# Tuning an antibody Fv against a WYL domain-containing protein

The most distinctive residue of this site is a lysine on a β-strand, with a tyrosine two places before it and another lysine directly after it. It belongs to a WYL domain-containing protein from Companilactobacillus, and the sequence used here may cover only one domain. All the structures and outcomes below were computed, and none was measured at the bench.

Target sequence: MQKIQNDYEKNYHDIKFECTLTKLGVELFYKNNYPNMYLKKVNKVYYLYGGYNQEEFDYMVQYLITLGNNVKINYPQELKDAYLAELKRIIAQY

Starting Fv: VH: EVQLVESGGGLIQPGGSLRLSCAASGLSSGFLISSWVRQAPGKGLEWVSVLLLSGKALYAGSVKGRFTISRDNSKNTLYLQMNSLRAEDTAVYYCARERVRPRQIVWGQGTTVTVSS VL: DIQMTQSPSSLSASVGDRVTITCRASQSVYNYLNWYQQKPGKAPKLLIYAASSLQSGVPSRFSGSGSGTDFTLTISSLQPEDFATYYCQQTFYLDNMTFGPGTKVDIK

Structure prediction before any mutation:
């Protein structure tokens, strides 16, 4: 079990992502963070970096929706497109 | 197992240029954040540069304007172009690259750059 | 730029001793603090990441604690192979990923 788990961890490949967060987005991130996400800072801008696999993709989109207008998805384009599509579906309820 | 191997070090006169390479093996998904770190003889570790996922490059003040970090994902290789070299750039240069999951920082064995007149 | 300090700069200890090394950042780095071990002529080896998470393959006698500006690396029972220099590094501010100046651990 331990060897199999270690081999999985060494060879597991994630789709990498990059976002920027507002100050409120940082607070929301700390209240309900997702594993494999790392907050970083460059000058005055907060960045959220991390990874997800294809099985986590829908979960990732829903998580980012919870950040509302406090997140901007910079990479990858597929994640950004899915986020925007979900926002359009939300708007369409009205 | 992921391994990093640096190359391109050597002896150079002040004002010269060198390009360091850091080739990665055993990795298909790439790295989140990639860095160069150096260590002058008998001194501590000094951060030199970082390359972000987006391609944004950041540099220590002592090398800004002289050094350029880059990567070639098709070759799984990180580079450091060093121009206008000075005696104080003499050091062992390490590459260090961060994986996402598991979170792991992989270090190379280093390549030596000696700048002397 | 963020400043990193370490204390002590060097120490001598006996096998079996509990050793503590401190690292201080000039401003909060949250838990984005790594500890490295470096032996002469070798590349640094990651021991602790995220202030307190033990890197795979590192003996459990190593532990890290702290957050914000004050951090501690502890070796619960010093072994002969632990004679080395130990560095902290902050990795929160990516435009200046500063190392501490190092702490040399020698056998008494």

Numbering runs sequentially along each chain and follows no antibody scheme. Binder residues are marked heavy or light, and the rest belong to the target. Each design was built from, and compared with, the incumbent, meaning the best design up to that point.

## Design 1

With heavy Ser54Pro, heavy Pro102Glu and light Tyr32Pro, predicted affinity fell sharply. No reliable binding pose emerged, so only the old contacts offered clues. Heavy Ser54 had hydrogen-bonded to target Glu18, and heavy Pro102 had rested against Glu9. Light Tyr32, in CDR-L1, had covered Tyr38, Leu39 and Lys40 while bonding to the Leu39 backbone. Proline can replace neither a hydroxyl nor an aromatic face, and a glutamate might repel Glu9, so all three changes were suspects.

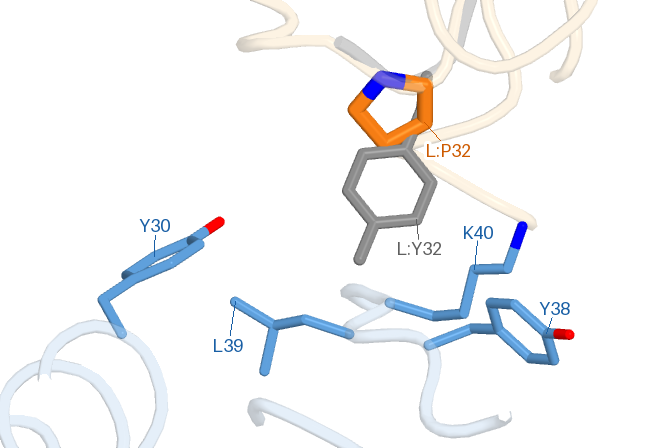
Light Tyr32Pro laid onto the earlier pose, with the old side chain gray, the new one orange, and target Tyr38, Leu39 and Lys40 blue. Dashes in these pictures mark polar contacts in a single prediction; the description keeps to bonds found in a majority of the models.

## Design 2

Heavy Leu53Trp, heavy Val100Asn and light Phe92Glu were strongly disfavored by the calculation, which could not place the Fv with confidence. Heavy Leu53 had touched target Lys16, Phe17 and Tyr75, heavy Val100 had met Lys16 and Gly50, and light Phe92 had lain against Leu39, Lys40, Lys41 and Tyr46. Enlarging one nonpolar side chain and making two others polar probably spoiled that fit.

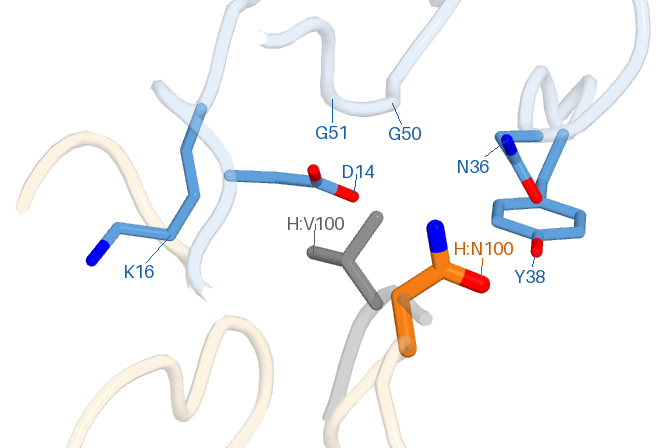
Heavy Val100Asn superimposed on the earlier pose, near target Lys16, Tyr38 and Gly50.

## Design 3

Heavy Phe31Leu, Leu32Ser and Leu52Phe gave a much lower predicted affinity and no trustworthy pose. Only heavy Leu32 had made a firm contact, with target Tyr49. Heavy Leu52 had grazed Val42 and Tyr49, and heavy Phe31 had no consistent partner. Lost packing around Tyr49 or reshaped loops could have been responsible.

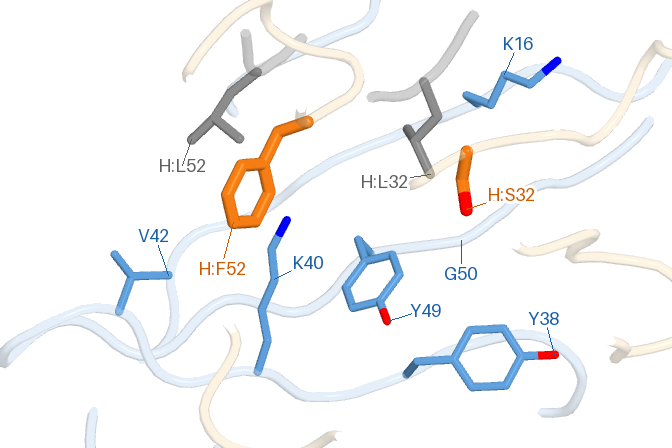
Heavy Leu32Ser and Leu52Phe beside target Lys16, Val42 and Tyr49.

## Design 4

Light Tyr32Trp and Phe92Tyr left predicted affinity about level, and were not kept. The tryptophan retained target Tyr38, Lys40 and the hydrogen bond to the Leu39 backbone, though it no longer packed against Leu39. The tyrosine preserved the old contacts except Tyr46. Both positions apparently tolerated these alternative aromatic rings.

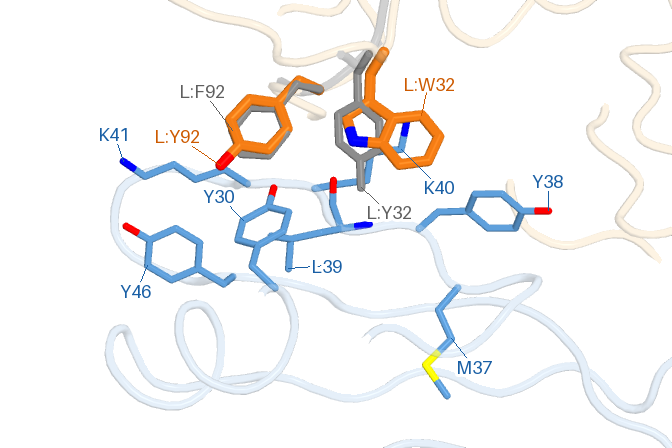
Light Tyr32Trp and Phe92Tyr along target Tyr38, Leu39, Lys40 and Lys41.

## Design 5

Predicted affinity fell steeply after heavy Arg99Leu, heavy Pro102Tyr and light Asp95Tyr, and the pose became uncertain. Both heavy residues had sat by target Glu9, the arginine only brushing it, while light Asp95 had leaned on Val42. Removing the proline may have loosened CDR-H3, or either tyrosine may have been too large.

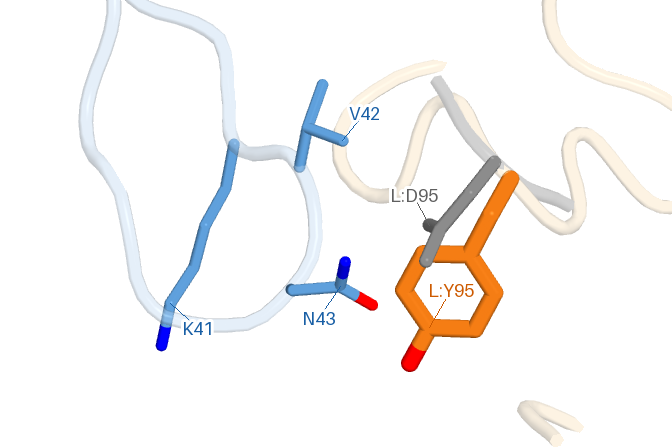
Light Asp95Tyr placed on the earlier pose, next to target Lys41, Val42 and Asn43.

## Design 6

Light Tyr32Ile, Phe92Gln and Leu94Ile were heavily disfavored by the calculation, leaving no dependable complex. The original residues had gripped the target strand from Tyr38 to Val42, with light Phe92 and Leu94 both making main-chain hydrogen bonds to Lys41. Losing two rings and adding a β-branched residue to CDR-L3 plausibly disturbed that pairing.

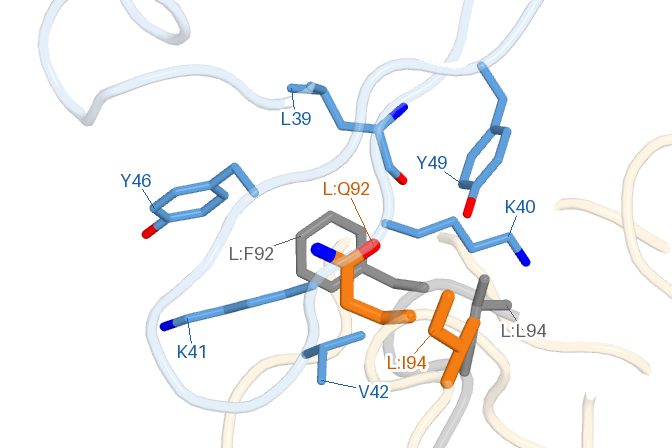
Light Leu94Ile and Phe92Gln facing target Leu39, Lys40, Lys41 and Val42.

## Design 7

For heavy Ser28Asn with light Asp95Tyr, predicted affinity was far lower, again without a settled pose. Heavy Ser28 had made no lasting contact, whereas light Asp95 had touched target Val42. The same tyrosine appeared in design 5, which made it the likelier cause, although it was never tested alone.

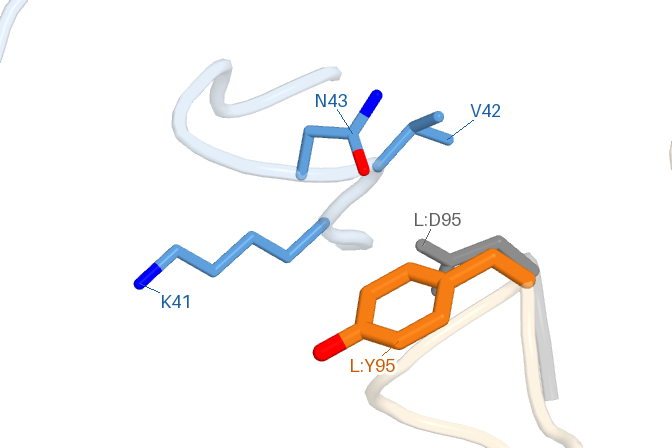
Light Asp95Tyr overlaid on the earlier pose, with target Lys41, Val42 and Asn43.

## Design 8

Heavy Ser29Phe made little difference to predicted affinity, so the starting Fv remained the incumbent. This CDR-H1 position kept its backbone hydrogen bond to target Lys16, which needs no particular side chain, and the ring reached Tyr12. Meanwhile light Tyr32 lost its packing against Lys40, possibly cancelling any gain.

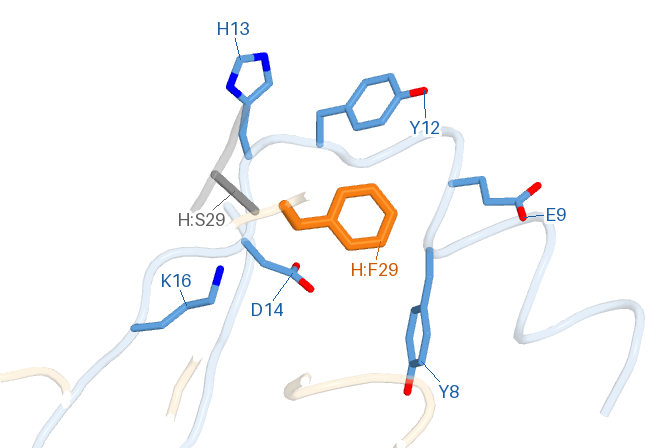
Heavy Ser29Phe near target Tyr12, Asp14 and Lys16.

## Design 9

Predicted affinity rose with heavy Arg101Asp, and this design became the incumbent. The CDR-H3 arginine had touched target Asp14 and Asn36 and formed salt bridges with Asp14 and Glu56. The aspartate instead lay against Tyr12 and His13 and hydrogen-bonded to His13, while heavy Val100 gained contact with Tyr38.

As the only change, it earned the credit, even though it removed salt bridges. Exposed ion pairs often repay little of their cost in desolvation and lost flexibility. A short acidic side chain may also have suited a site bearing several lysines.

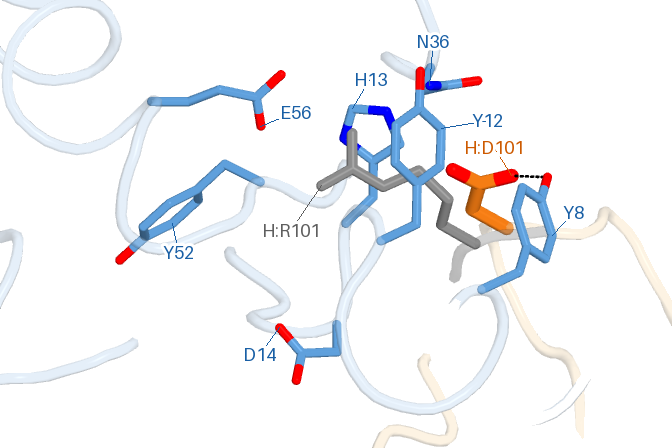
Heavy Arg101Asp among target Tyr12, His13, Asp14, Asn36 and Glu56.

## Design 10

Heavy Phe31Tyr with light Thr91Asp was neither favored nor disfavored by the calculation, and the incumbent stayed. Light Thr91 had been hydrogen-bonding to target Lys40 through both backbone and side chain. Aspartate kept the backbone bond and formed a salt bridge, and heavy Glu98 also paired with that lysine. Heavy Tyr31 only skimmed Lys16, and heavy Val100 lost Tyr38. The added charge pairing brought no evident net benefit.

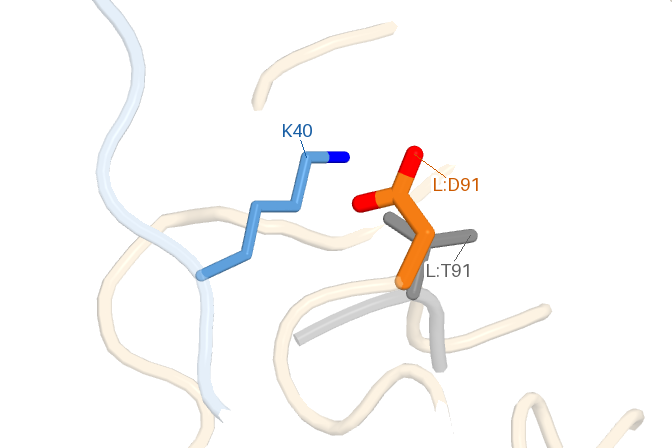
Light Thr91Asp beside target Lys40.

## Design 11

Predicted affinity was lower with heavy Lys56Ile and light Thr91Glu. The glutamate kept the backbone bond to target Lys40 and made a salt bridge, much as aspartate had. In CDR-H2, heavy Ile56 settled against Tyr47, which the lysine had hardly reached, but heavy Leu52 lost its own contact with that ring. Either this exchange or the longer acid could have carried the cost.

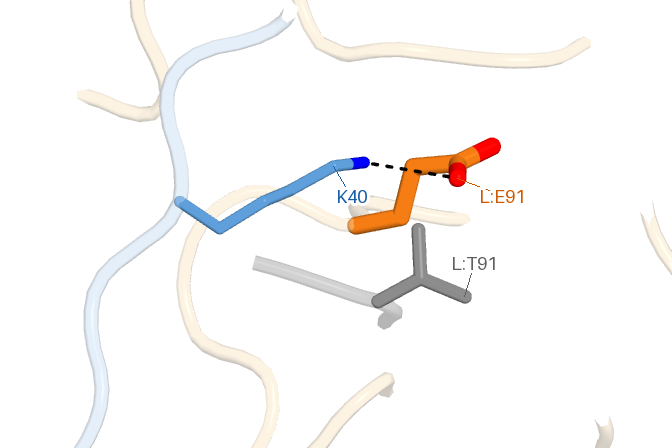
Light Thr91Glu next to target Lys40.

## Design 12

Heavy Phe31Tyr, heavy Arg99Ile and light Asn96Asp were favored by the calculation, and all three were carried forward. Their own contacts did not explain it: heavy Tyr31 just grazed target Lys16, and the other two had no persistent partner. Elsewhere, heavy Ile33 gained packing against Lys40, heavy Ser54 reached Asn74 and heavy Glu98 formed a salt bridge with Lys40, while heavy Asp101 lost its packing against His13. An indirect effect on loop shape or net charge was plausible, but no single change could be credited.

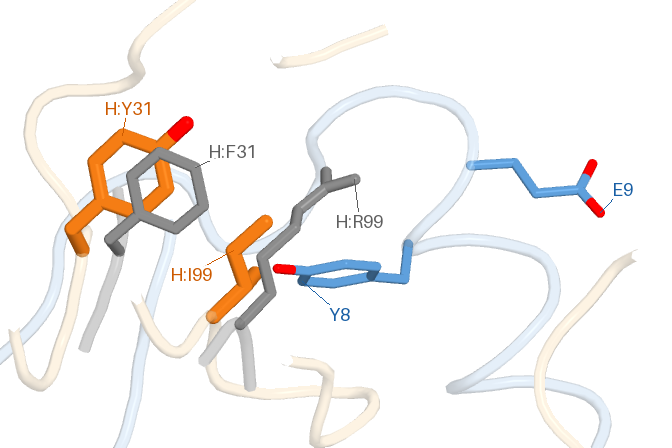
Heavy Phe31Tyr and Arg99Ile, shown with target Tyr8 and Glu9.

## Design 13

Light Phe92Arg alone made predicted affinity fall sharply. The main-chain hydrogen bond with target Lys41 survived, but the ring's packing against Leu39, Lys40 and Lys41 vanished, and a positive charge now sat close to Lys41. Heavy Ile33 and light Tyr32 also came away from Lys40. Backbone pairing was evidently not enough. Lysine has a long hydrocarbon stem, which a phenyl ring can cover without the repulsion an arginine brings.

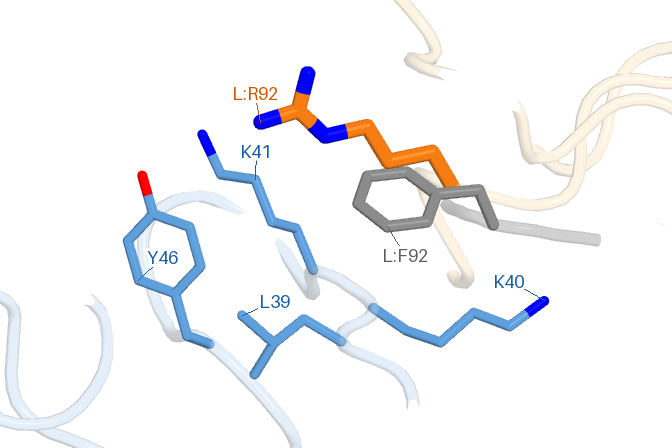
Light Phe92Arg opposite target Leu39, Lys40, Lys41 and Tyr46.

## Design 14

Heavy Val100Leu and light Tyr30Asp gave a higher predicted affinity, and both entered the incumbent. The leucine kept target Lys16 and Tyr38 and extended to Gly50, where the absence of a side chain may have left room for it. Light Asp30 hydrogen-bonded to target Tyr30, whereas the tyrosine it replaced had by then no stable contact. Light Tyr32 also regained packing against Leu39, and light Thr91 its side-chain bond to Lys40. Either change, or both, could have supplied the gain.

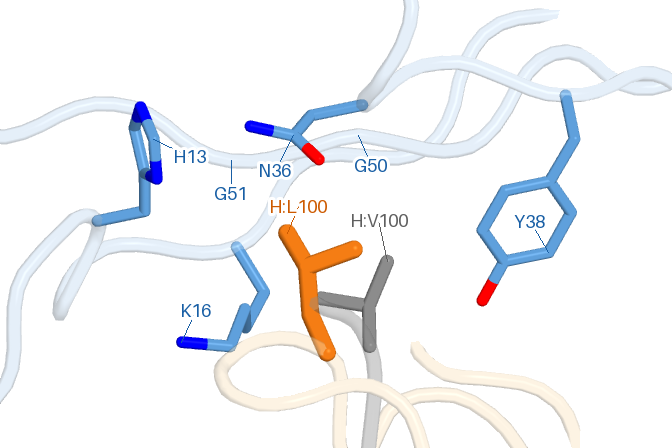
Heavy Val100Leu near target Lys16, Tyr38 and Gly50.

## Design 15

With light Thr91Asp on its own, predicted affinity was essentially unchanged, and the threonine was retained. As in design 10, a hydrogen bond to target Lys40 became a salt bridge while the backbone bond held. Light Tyr32 lost contact with Tyr38. A neutral hydroxyl seemed to serve this lysine about as well as a carboxylate, which costs more to desolvate.

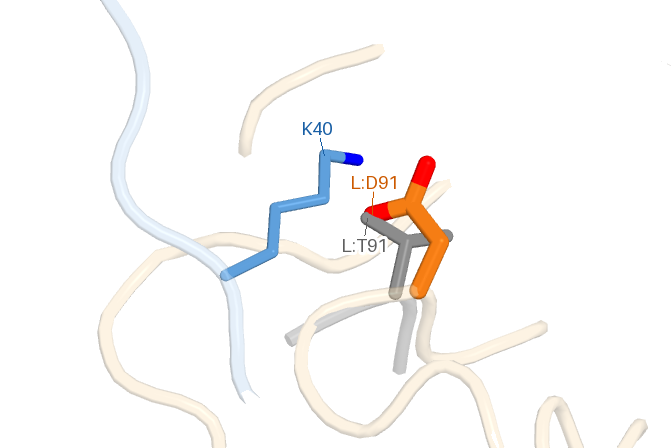
Light Thr91Asp and target Lys40 in close-up.

## Design 16

Heavy Ser29Asp left predicted affinity roughly where it was, and was not adopted. The serine had touched target Asp14 and hydrogen-bonded to Lys16, while the aspartate made only glancing contact with Lys16. Together with design 8, this suggested a permissive position where the side chain contributed little.

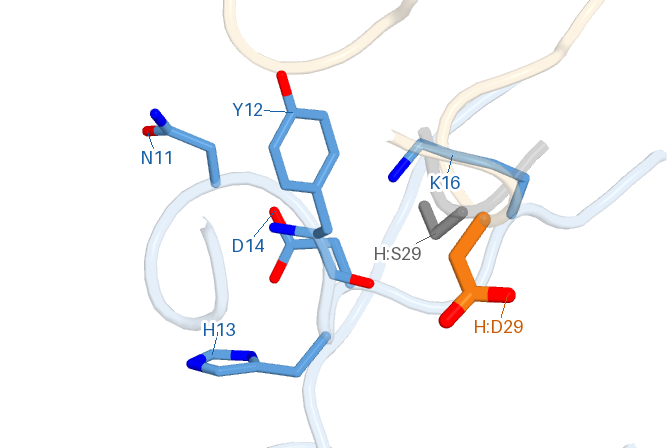
Heavy Ser29Asp alongside target Asp14 and Lys16.

## Design 17

Heavy Leu58Phe, light Phe92His and light Leu94Trp were strongly disfavored by the calculation. Heavy Phe58 met target Val42 just as the leucine had. Light His92 kept its packing and backbone bond with Lys41 but let go of Leu39 and Lys40. Light Trp94 added Tyr47 to its neighbors, yet lost its main-chain bond to Lys41. The looser hold of CDR-L3 on the strand was the likeliest explanation, though the changes were not separated.

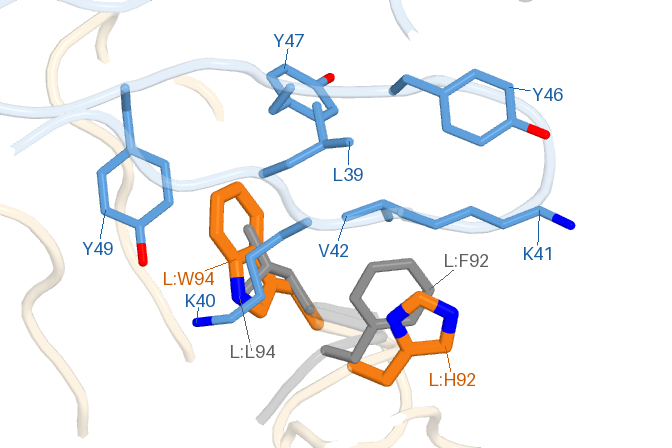
Light Leu94Trp and Phe92His with target Leu39, Lys40, Lys41, Val42, Tyr47 and Tyr49.

## Design 18

After heavy Tyr31Leu, heavy Asp101Asn and light Gln55Ala, predicted affinity fell. Heavy Asp101 had rested on target Tyr12, whereas the asparagine merely brushed Asn11. The other two positions had no regular contact before or after. Losing the acid was a reasonable suspect, but so was an indirect effect of heavy Leu31, which had also appeared in design 3.

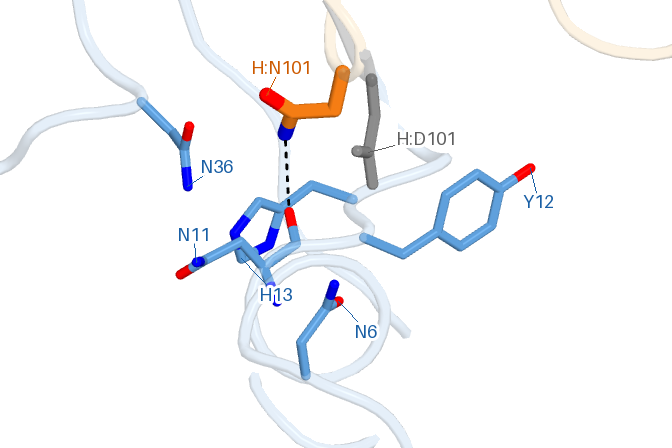
Heavy Asp101Asn near target Asn11, Tyr12 and His13.

## The final design

Design 14 was the best overall, with a predicted affinity far higher than the starting Fv's and a confidently modelled interface. It carried heavy Phe31Tyr, Arg99Ile, Val100Leu and Arg101Asp, along with light Tyr30Asp and Asn96Asp.

Final Fv: VH: EVQLVESGGGLIQPGGSLRLSCAASGLSSGYLISSWVRQAPGKGLEWVSVLLLSGKALYAGSVKGRFTISRDNSKNTLYLQMNSLRAEDTAVYYCAREILDPRQIVWGQGTTVTVSS VL: DIQMTQSPSSLSASVGDRVTITCRASQSVDNYLNWYQQKPGKAPKLLIYAASSLQSGVPSRFSGSGSGTDFTLTISSLQPEDFATYYCQQTFYLDDMTFGPGTKVDIK

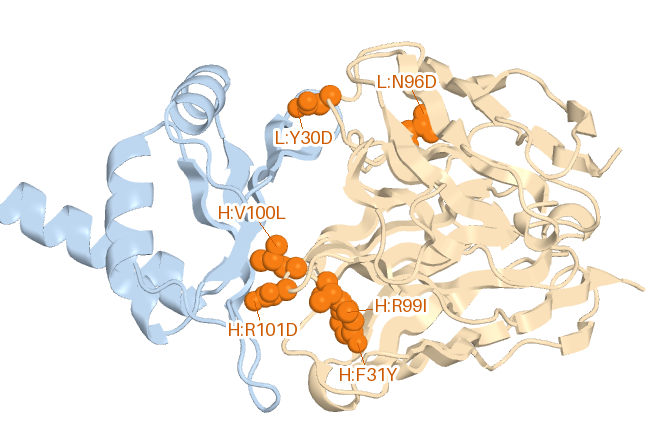
The whole final complex, with the target pale blue, the binder pale orange, and side chains that differ from the start as orange spheres.

## What this target wants from a binder

The predictions favored a light chain fitted closely to the target strand from Tyr38 to Val42. That meant phenylalanine or tyrosine at light 92, tyrosine or tryptophan at light 32, and leucine retained at light 94, with the CDR-L3 backbone bonds to Lys41 intact. At light 91, threonine and aspartate served Lys40 about equally well.

In the heavy chain, the favored design kept nonpolar side chains on the target's rings and lysine stems: heavy Leu32 and Ile33 at Tyr49, heavy Leu53 at Lys16, Phe17 and Tyr75, and heavy Leu100 at Lys16, Tyr38 and Gly50. Heavy Ser54 and light Asp30 supplied hydrogen bonds to target Glu18 and Tyr30. Aspartate in place of arginine at heavy 101 was the one gain traced to a single change. Every favored step made the binder more negative, but an acid at light 91 or heavy 29 brought no benefit, so placement appeared to matter.

The clearest thing to avoid, by these predictions, was arginine at light 92. Glutamate, glutamine or histidine there, a non-aromatic residue at light 32, and large rings at light 94 or 95 were also disfavored, though only in combination with other changes. Overall, the calculation favored preserving packing and backbone pairing over adding salt bridges.